A tryptophan just short of the C-terminus marked one end of the site on this target, a SKP1-like protein from rosids. From there the surface ran past a cluster of acidic side chains and onto a largely hydrophobic stretch of helices. The binder was a 73-residue minibinder that laid two helices across it.

Target sequence: MASSTSKKVTLKSSDGVIFVVDEAVALKSQTIKNMIEDDCADGEIPIPGVTGNTLAKVLEFCTKHVDDKDDELPTKFKDWDANFAKVDQNTLYYLTLAANFLNIKSLLGLMCQTVADMIKGKSPEEIRKTFNIENDFTPEEEEEIRRENAWAFN

Starting binder sequence: MKKRERRLMQIVLLRLLLRALFMALRDAFGSSDGDPADAEERTEEAKEIIYLIKYFLRLLKRLARREKEEEKQ

Backbone model:
């Protein structure tokens, strides 16, 4: 045991990876907090739908931000947060799903800010390419959208 | 990744994108310091954001409709 005597919580990912973390870190998740308060935390707390690789990254964020007040994403770790969020789109997708399921508002906020930064100054086509989003509009639909928004281009 | 899973990923990322655009729009409208040049710049910024919102909201609606139709098959 490390020199710390803090209370520990055991989490189990969807693919069976075990994480033992300080309770304060786990409590950054409102979902886990509810499980603990409902006395559902005897032994391992299963985290469905979140793989070990994704959960490890989520817990890294929660550890860094463990002392942050509530649901806020303060600017004091801005450079760390920016580096943490330098991920490919698959990782961004899985982190977003995990943050939503675990109800970690500060992590959702970081994911949202990351997207905002990535799209700044980009056209719809550039944004679609950035996120690998298919465009199945017909030429007629594209023109309709353009007409409806002609005021934005003048 | 399966075709359906890829579409679900696109839907999730589009929702995140739209949330980011709405936050940017709120910032563009909610910040006015009385400088006319800043107000004009923010108005033009808001117009571009509204265009992007309308574009990606229509795309999201289309993808969500396709997902619902394929779920029934």
């Amino acid at each position: 045991m490390a020199s710390s005597t803090s209370k520990k919580v055991t989490l189990k990912s969807s693919d069976g990876v075990i994480f033992v973390v300080d309770e304060a870190v786990a409590l950054k998740s409102q979902t886990i907090k509810n499980m603990i308060e409902d006395d559902c935390a005897d032994g391992e707390i299963p985290i469905p739908g979140v793989t070990g690789n994704t959960l490890a990254k989520v817990l890294e964020f929660c550890t860094k931000h463990v002392d942050d007040k509530d649901d806020e994403l303060p600017t004091k770790f801005k450079d760390w947060d920016a580096n943490f969020a330098k991920v490919d789109q698959n990782t961004l997708y899985y982190l977003t799903l995990a943050a939503n399921f675990l109800n970690i508002k500060s992590l959702l906020g970081l994911m949202c800010q990351t997207v905002a930064d990535m799209i700044k100054g980009k056209s719809p086509e550039e944004i679609r390419k950035t996120f690998n989003i298919e465009n199945d509009f017909t030429p007629e639909e594209e023109e309709e959208i353009r007409r409806e928004n002609a005021w934005a281009f003048n | 990744m399966k075709k359906r899973e890829r579409r679900l990923m696109q839907i999730v990322l589009l929702r995140l994108l739209l949330r980011a655009l709405f936050m940017a729009l709120r910032d563009a409208f909610g910040s006015s310091d009385g400088d006319p040049a800043d107000a004009e710049e923010r108005t033009e910024e808001a117009k571009e954001i509204i265009y992007l919102i309308k574009y990606f909201l229509r795309l999201l609606k289309r993808l969500a409709r396709r997902e619902k139709e394929e779920e029934k098959q």

Every structure described here, and every gain, loss or tie, was a computational estimate and not a measurement. Each design was made from the best one so far, the working design, and compared with it. Residues numbered 90 and above belong to the target, and lower numbers to the binder.

The first design, Y51K/R58K in helix 2, was far less likely to bind, by the model. The binder's Tyr51 had rested against the target's Pro124, Asn149 and Phe153, whereas lysine reached only Ala152, and nearby Lys47 lost its contact with Trp151. Lys58 kept the arginine's contacts, including its salt bridge to Glu148. The missing aromatic ring was therefore the likelier cause, though neither mutation was tested alone.

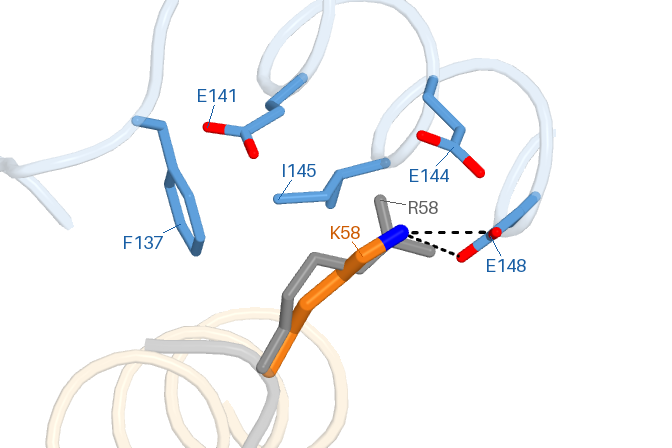
R58K, with the old side chain in gray, the new one in orange and target residues, including Phe137, Ile145 and Glu148, in blue. In every panel, a dashed line is a polar contact in that particular model; the text counts only contacts that most of the models share.

A20I/K54R also left the binder much less likely to bind in the model. Ala20, in helix 1, had sat against the target's Val115 and Ala116. Isoleucine kept only Val115, and the binder's Leu16, Leu17 and Arg19 each lost packing. In helix 2, Arg54 added a hydrogen bond to Asn149, which lysine had only grazed. A branched side chain may have propped helix 1 away from the target, outweighing that bond.

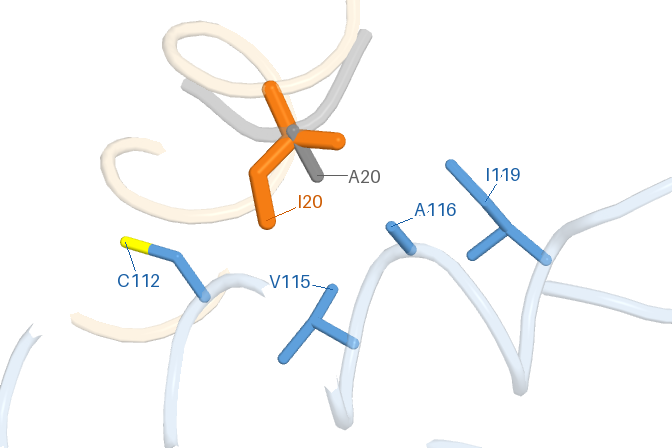
A20I beside the target's Cys112, Val115, Ala116 and Ile119.

With L59Y, late in helix 2, the modelled chance of binding fell. Leucine had touched the target's Phe137. Tyrosine kept that contact, reached Ile133 and Glu134, and hydrogen-bonded to the Glu134 backbone, while the binder's Gln10 lost Ile133. The contacts did not clearly explain the decline, a reminder that a richer set of interactions need not mean a better design.

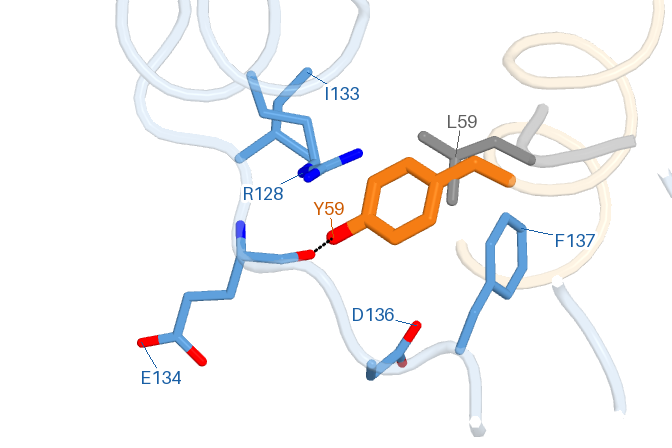
L59Y among the target's Ile133, Glu134, Asp136 and Phe137.

L52A/R58E, both in helix 2, came out about as likely to bind as the working design, by the model. Alanine gave up most of Leu52's packing against the target's Pro124 and Ile127. Glu58 still lay against Phe137 and Ile145 but lost the salt bridge to Glu148. Even a charge reversal was tolerated, suggesting that this ion pair contributed little. The starting sequence remained the working design.

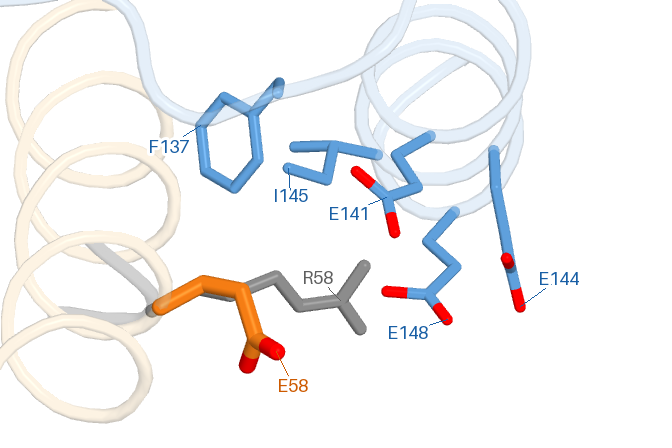
R58E near the target's Phe137, Ile145 and Glu148.

The model judged L16K/R62H far less likely to bind, and could not place the binder reliably. Leu16, in helix 1, had nestled among the target's Thr96, Met111, Cys112 and Val115. Arg62, in helix 2, had formed salt bridges with Asp136 and Glu141. Burying a lysine among mostly nonpolar side chains is costly, so L16K was the natural suspect, but there were no trustworthy new contacts to check this against.

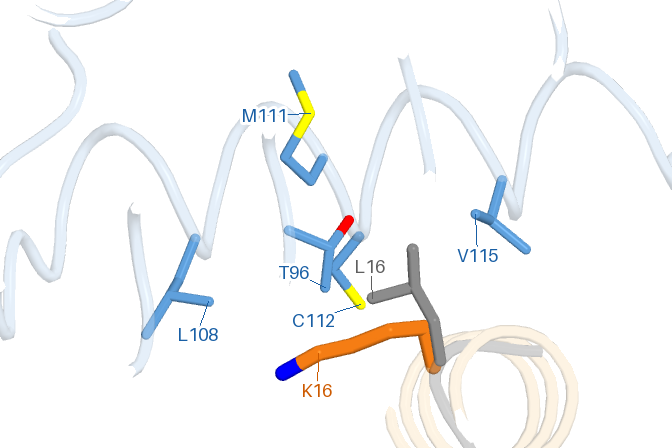
L16K with the target's Thr96, Leu108, Met111, Cys112 and Val115.

R6D/F56W lowered the predicted likelihood of binding. Arg6, early in helix 1, had only brushed the target's Glu134, and aspartate made no lasting contact. In helix 2, Trp56 kept the phenylalanine's partners, Pro124, Ile127 and Arg128, and added Ile133. However, the binder's Leu17 and Leu52 lost Ile127, and Tyr51 lost Pro124. The larger ring may have crowded its neighbors, although an aspartate near acidic Glu134 could also have hurt.

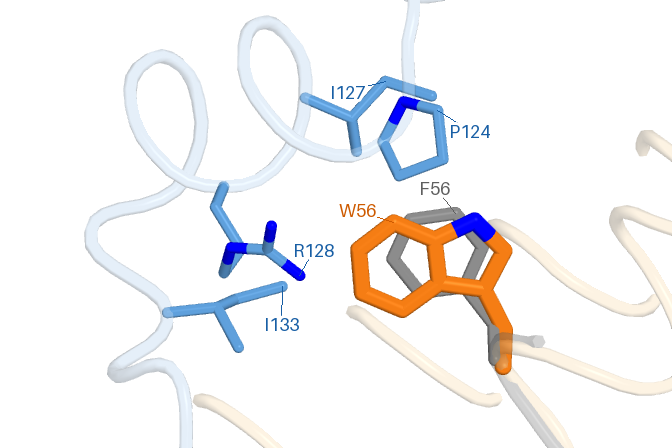
F56W against the target's Pro124, Ile127, Arg128 and Ile133.

R19K, in helix 1, made no real difference to how likely the model found binding. Lysine lay against the target's Cys112 just as arginine had. Both have a long hydrocarbon stem, which was probably all this contact required.

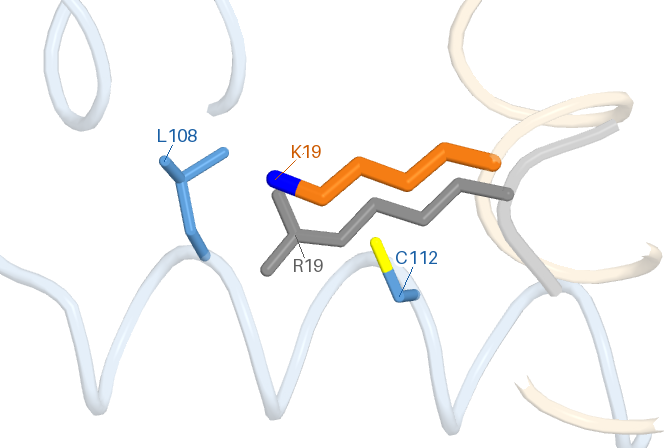
R19K beside the target's Leu108 and Cys112.

A24N made the binder far more likely to bind, by the model. Ala24, further along helix 1, had made no consistent contact with the target. Asparagine reached Ala116 and Lys120 and hydrogen-bonded to the Ala116 backbone. Elsewhere, the binder's Met23 gained Gln113 and Lys54 bonded to Asn149, while Leu17 lost Val115. A short amide can donate a hydrogen bond to an exposed backbone carbonyl, and here it plausibly anchored this end of the helix. This became the working design.

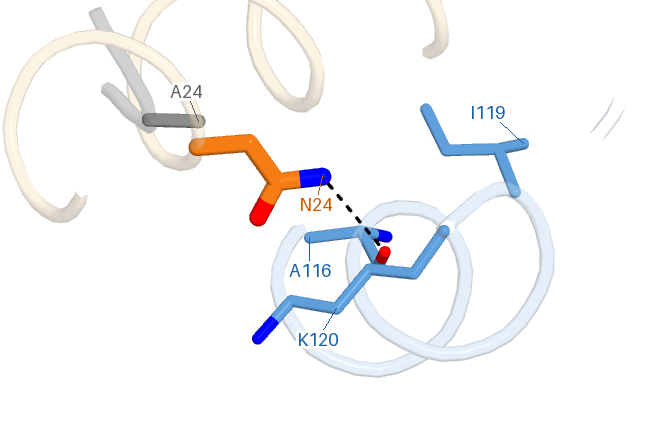
A24N next to the target's Ala116, Ile119 and Lys120.

On that background, M9E/L13F in helix 1 raised the modelled likelihood of binding. Met9 and Leu13 had both leaned on the target's Tyr93. Glu9 now hydrogen-bonded to that tyrosine and also touched Leu97, while Phe13 kept Tyr93 and extended to Thr96, Phe131 and Ile133. The binder's Gln10 bonded to Tyr93 too, and Leu16 traded Met111 and Cys112 for Asn100. The ring seemed to fill a hydrophobic hollow while the carboxylate found a polar partner at its rim, but their contributions could not be separated. Both joined A24N in the working design.

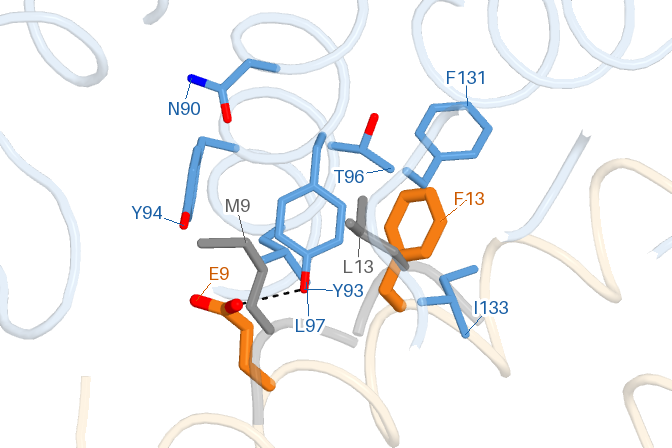
L13F and M9E around the target's Tyr93, Thr96, Leu97, Phe131 and Ile133.

Y51F/R62K, in helix 2, was neither more nor less likely to bind in the model. Phe51 retained the tyrosine's contacts with the target's Pro124, Asn149 and Phe153. Lys62 kept the hydrogen bond to the Asp136 backbone and the salt bridge to Glu141, but lost the bridge to Asp136 and the contact with Phe137. Each replacement preserved the main chemistry, a ring or a positive charge.

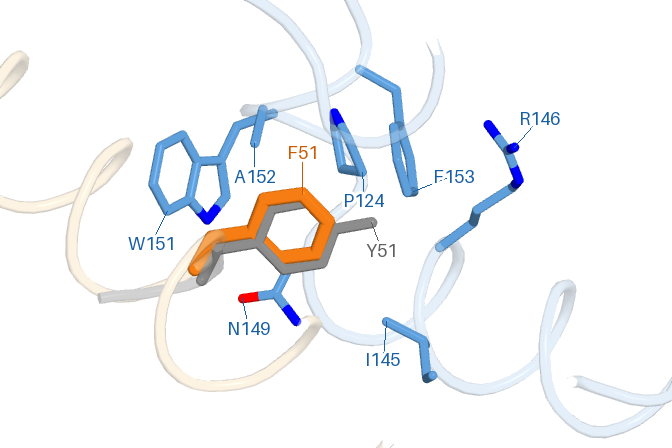
Y51F near the target's Pro124, Asn149, Trp151 and Phe153.

For R62N, the predicted chance of binding held level. Asparagine only skimmed the target's Asp136, Phe137 and Glu141, giving up the arginine's salt bridges and backbone hydrogen bond. Exposed ion pairs compete with water and often yield little, which may be why these were dispensable. The result also pointed further toward L16K as the cause of the L16K/R62H collapse.

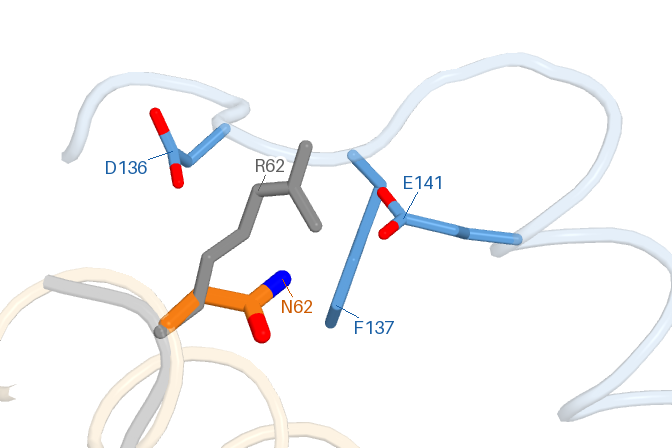
R62N facing the target's Asp136, Phe137 and Glu141.

The model rated M23I/Y51F about as likely to bind as the working design. In helix 1, Ile23 kept the methionine's contacts with the target's Cys112 and Gln113 and added Ala116. Phe51 again matched tyrosine in helix 2. The binder's Gln10 lost its hold on Tyr93 and Ile133, at no evident net cost.

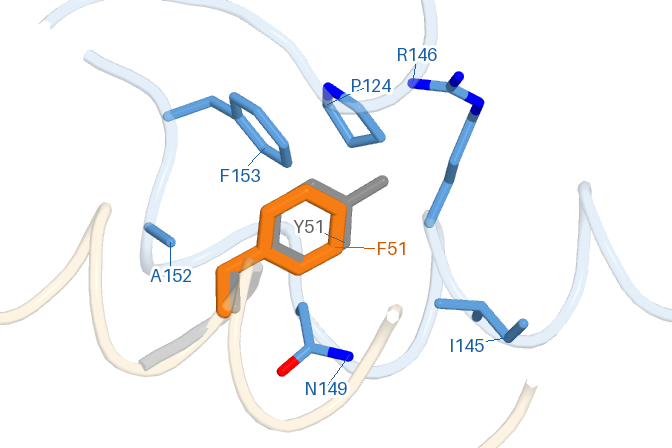
Y51F with the target's Pro124, Asn149 and Phe153.

Y51F alone left the computed likelihood of binding essentially unchanged. The ring met the same target residues, Pro124, Asn149 and Phe153, so the hydroxyl appeared unnecessary. Set beside the design carrying Lys51, this suggested that the flat aromatic surface was what mattered.

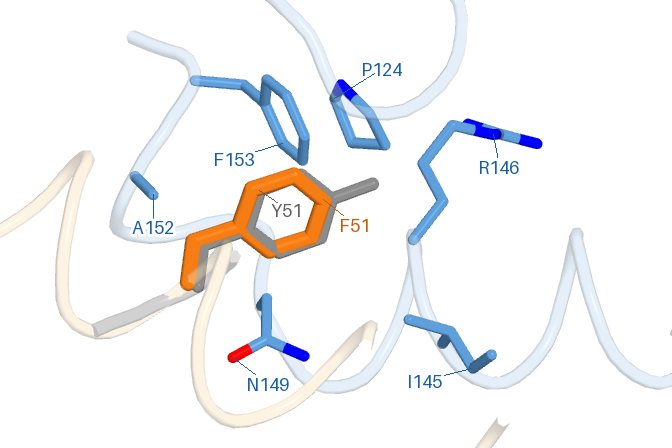
Y51F on its own, beside the target's Pro124, Ile145, Asn149 and Phe153.

Binding became less likely, by the model, with Q10Y/M23H in helix 1. Tyr10 exchanged the glutamine's hydrogen bond to the target's Tyr93 for one to the Asn132 backbone, and lay along the loop from Asn132 to Glu134. His23 lost the methionine's contacts with Cys112 and Gln113 and found no stable replacement. Since isoleucine had been tolerated there, position 23 may prefer an aliphatic side chain, though the bulky Tyr10 could have shared the blame.

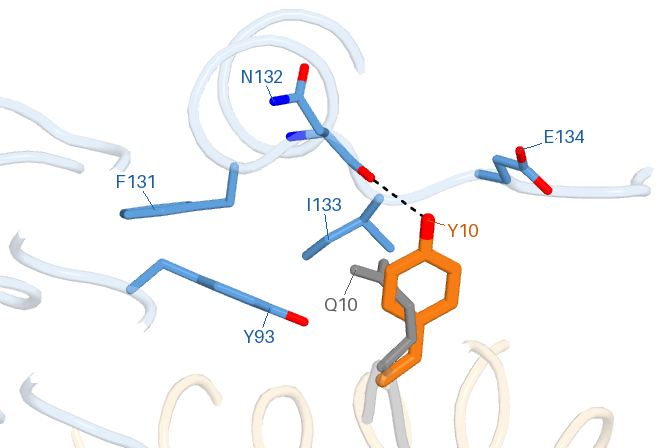
Q10Y near the target's Tyr93, Asn132, Ile133 and Glu134.

By itself, M23I was a tie in predicted likelihood of binding. Isoleucine again added the target's Ala116 to Cys112 and Gln113, without benefit. Either aliphatic side chain apparently covered this patch well enough, and Met23 stayed in the working design.

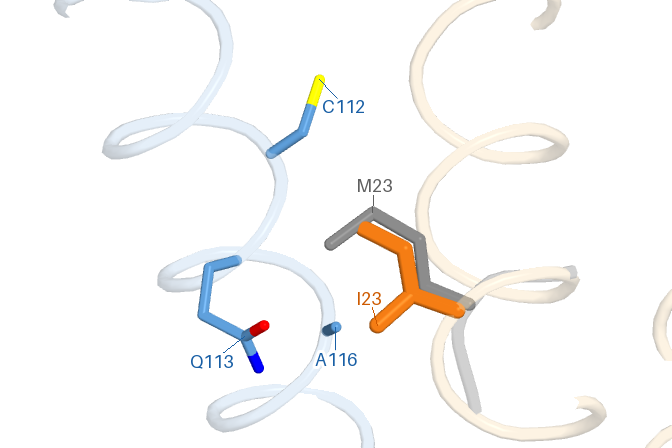
M23I against the target's Cys112, Gln113 and Ala116.

K54N, in helix 2, did not appreciably shift the model's odds of binding. Lysine had been in only glancing contact with the target's Asn149 and Trp151. Asparagine settled against Asn149 and hydrogen-bonded to it, while Gln10 lost Tyr93 and Ile133. As with Arg54 earlier, a bond to Asn149 came with no overall gain.

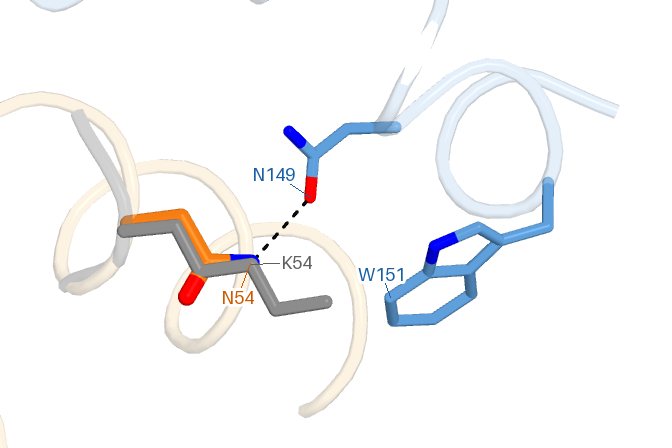
K54N beside the target's Asn149 and Trp151.

N24H/K47I was less likely to bind, according to the model. In helix 1, His24 reproduced the asparagine's contacts with the target's Ala116 and Lys120, including the backbone hydrogen bond. In helix 2, Ile47 no longer reached Trp151 and Ala152. Lysine's long, flexible chain can lie along a tryptophan ring, so its loss was a plausible cause, but a poorer fit of histidine could not be excluded.

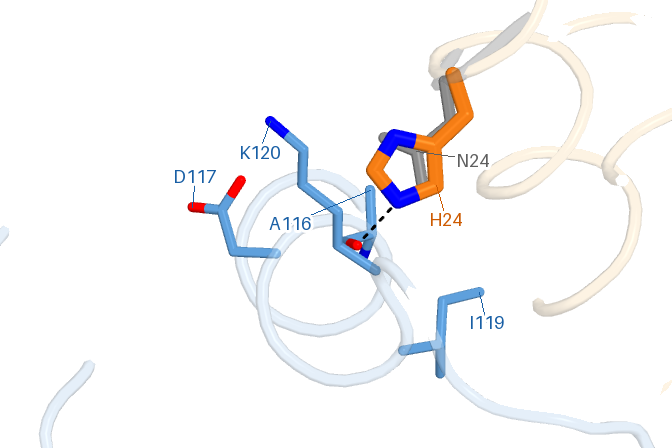
N24H near the target's Ala116, Asp117, Ile119 and Lys120.

With Y51F/L63F, both in helix 2, the model found binding about as likely as before. Phe51 kept the usual contacts and added the target's Ile145. Phe63 touched Glu134 as well as the leucine's partner, Asp136. An acidic loop offers a hydrophobic ring little to bury itself against, which may explain why the extra bulk earned nothing.

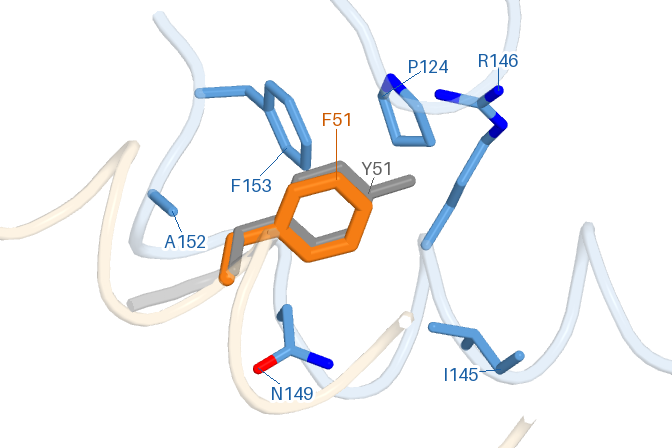
Y51F among the target's Pro124, Ile145, Asn149 and Phe153.

The best design overall was therefore M9E/L13F/A24N. By the model it was far more likely to bind than the starting sequence, and its interface was predicted with confidence.

Final binder sequence: MKKRERRLEQIVFLRLLLRALFMNLRDAFGSSDGDPADAEERTEEAKEIIYLIKYFLRLLKRLARREKEEEKQ

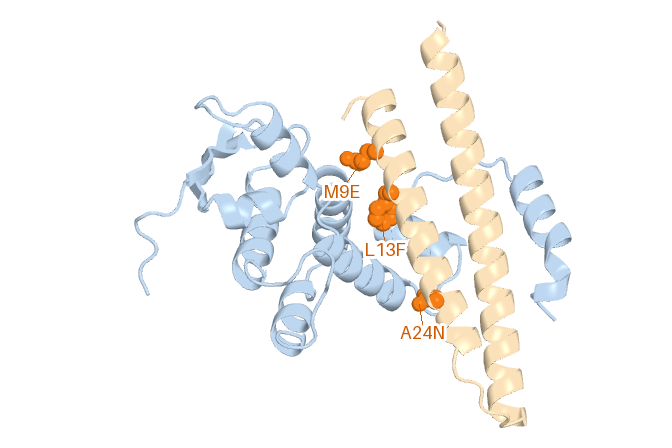
The whole final complex, with the target in pale blue, the binder in pale orange and the side chains that differ from the start as orange spheres.

For this target, the predictions favored a closely fitted hydrophobic helix 1 with polar anchors at either end. The clearest gain came from asparagine at binder position 24, bonding to the backbone of the target's Ala116. Glu9 and Phe13 were favored as a pair around Tyr93, with the ring extending to Phe131 and Ile133. Between these anchors, the evidence, drawn partly from paired mutations, pointed to a nonpolar residue at 16, a small one at 20, and methionine or isoleucine at 23.

On helix 2, the predictions favored an aromatic ring at 51 against the target's Pro124 and Phe153, leucine over tyrosine at 59, and, less certainly, phenylalanine at 56 and lysine at 47 beside Trp151. Tyr55 lay against Phe137 and hydrogen-bonded to Arg128 and Glu142, but was never varied. The salt bridges from 58 and 62 appeared optional, and positions 19, 52, 54 and 63 tolerated some change. What the predictions argued against was placing a charge at 16 or 51, or adding bulk at 20, 56 or 59, where the original side chains seemed to fit already.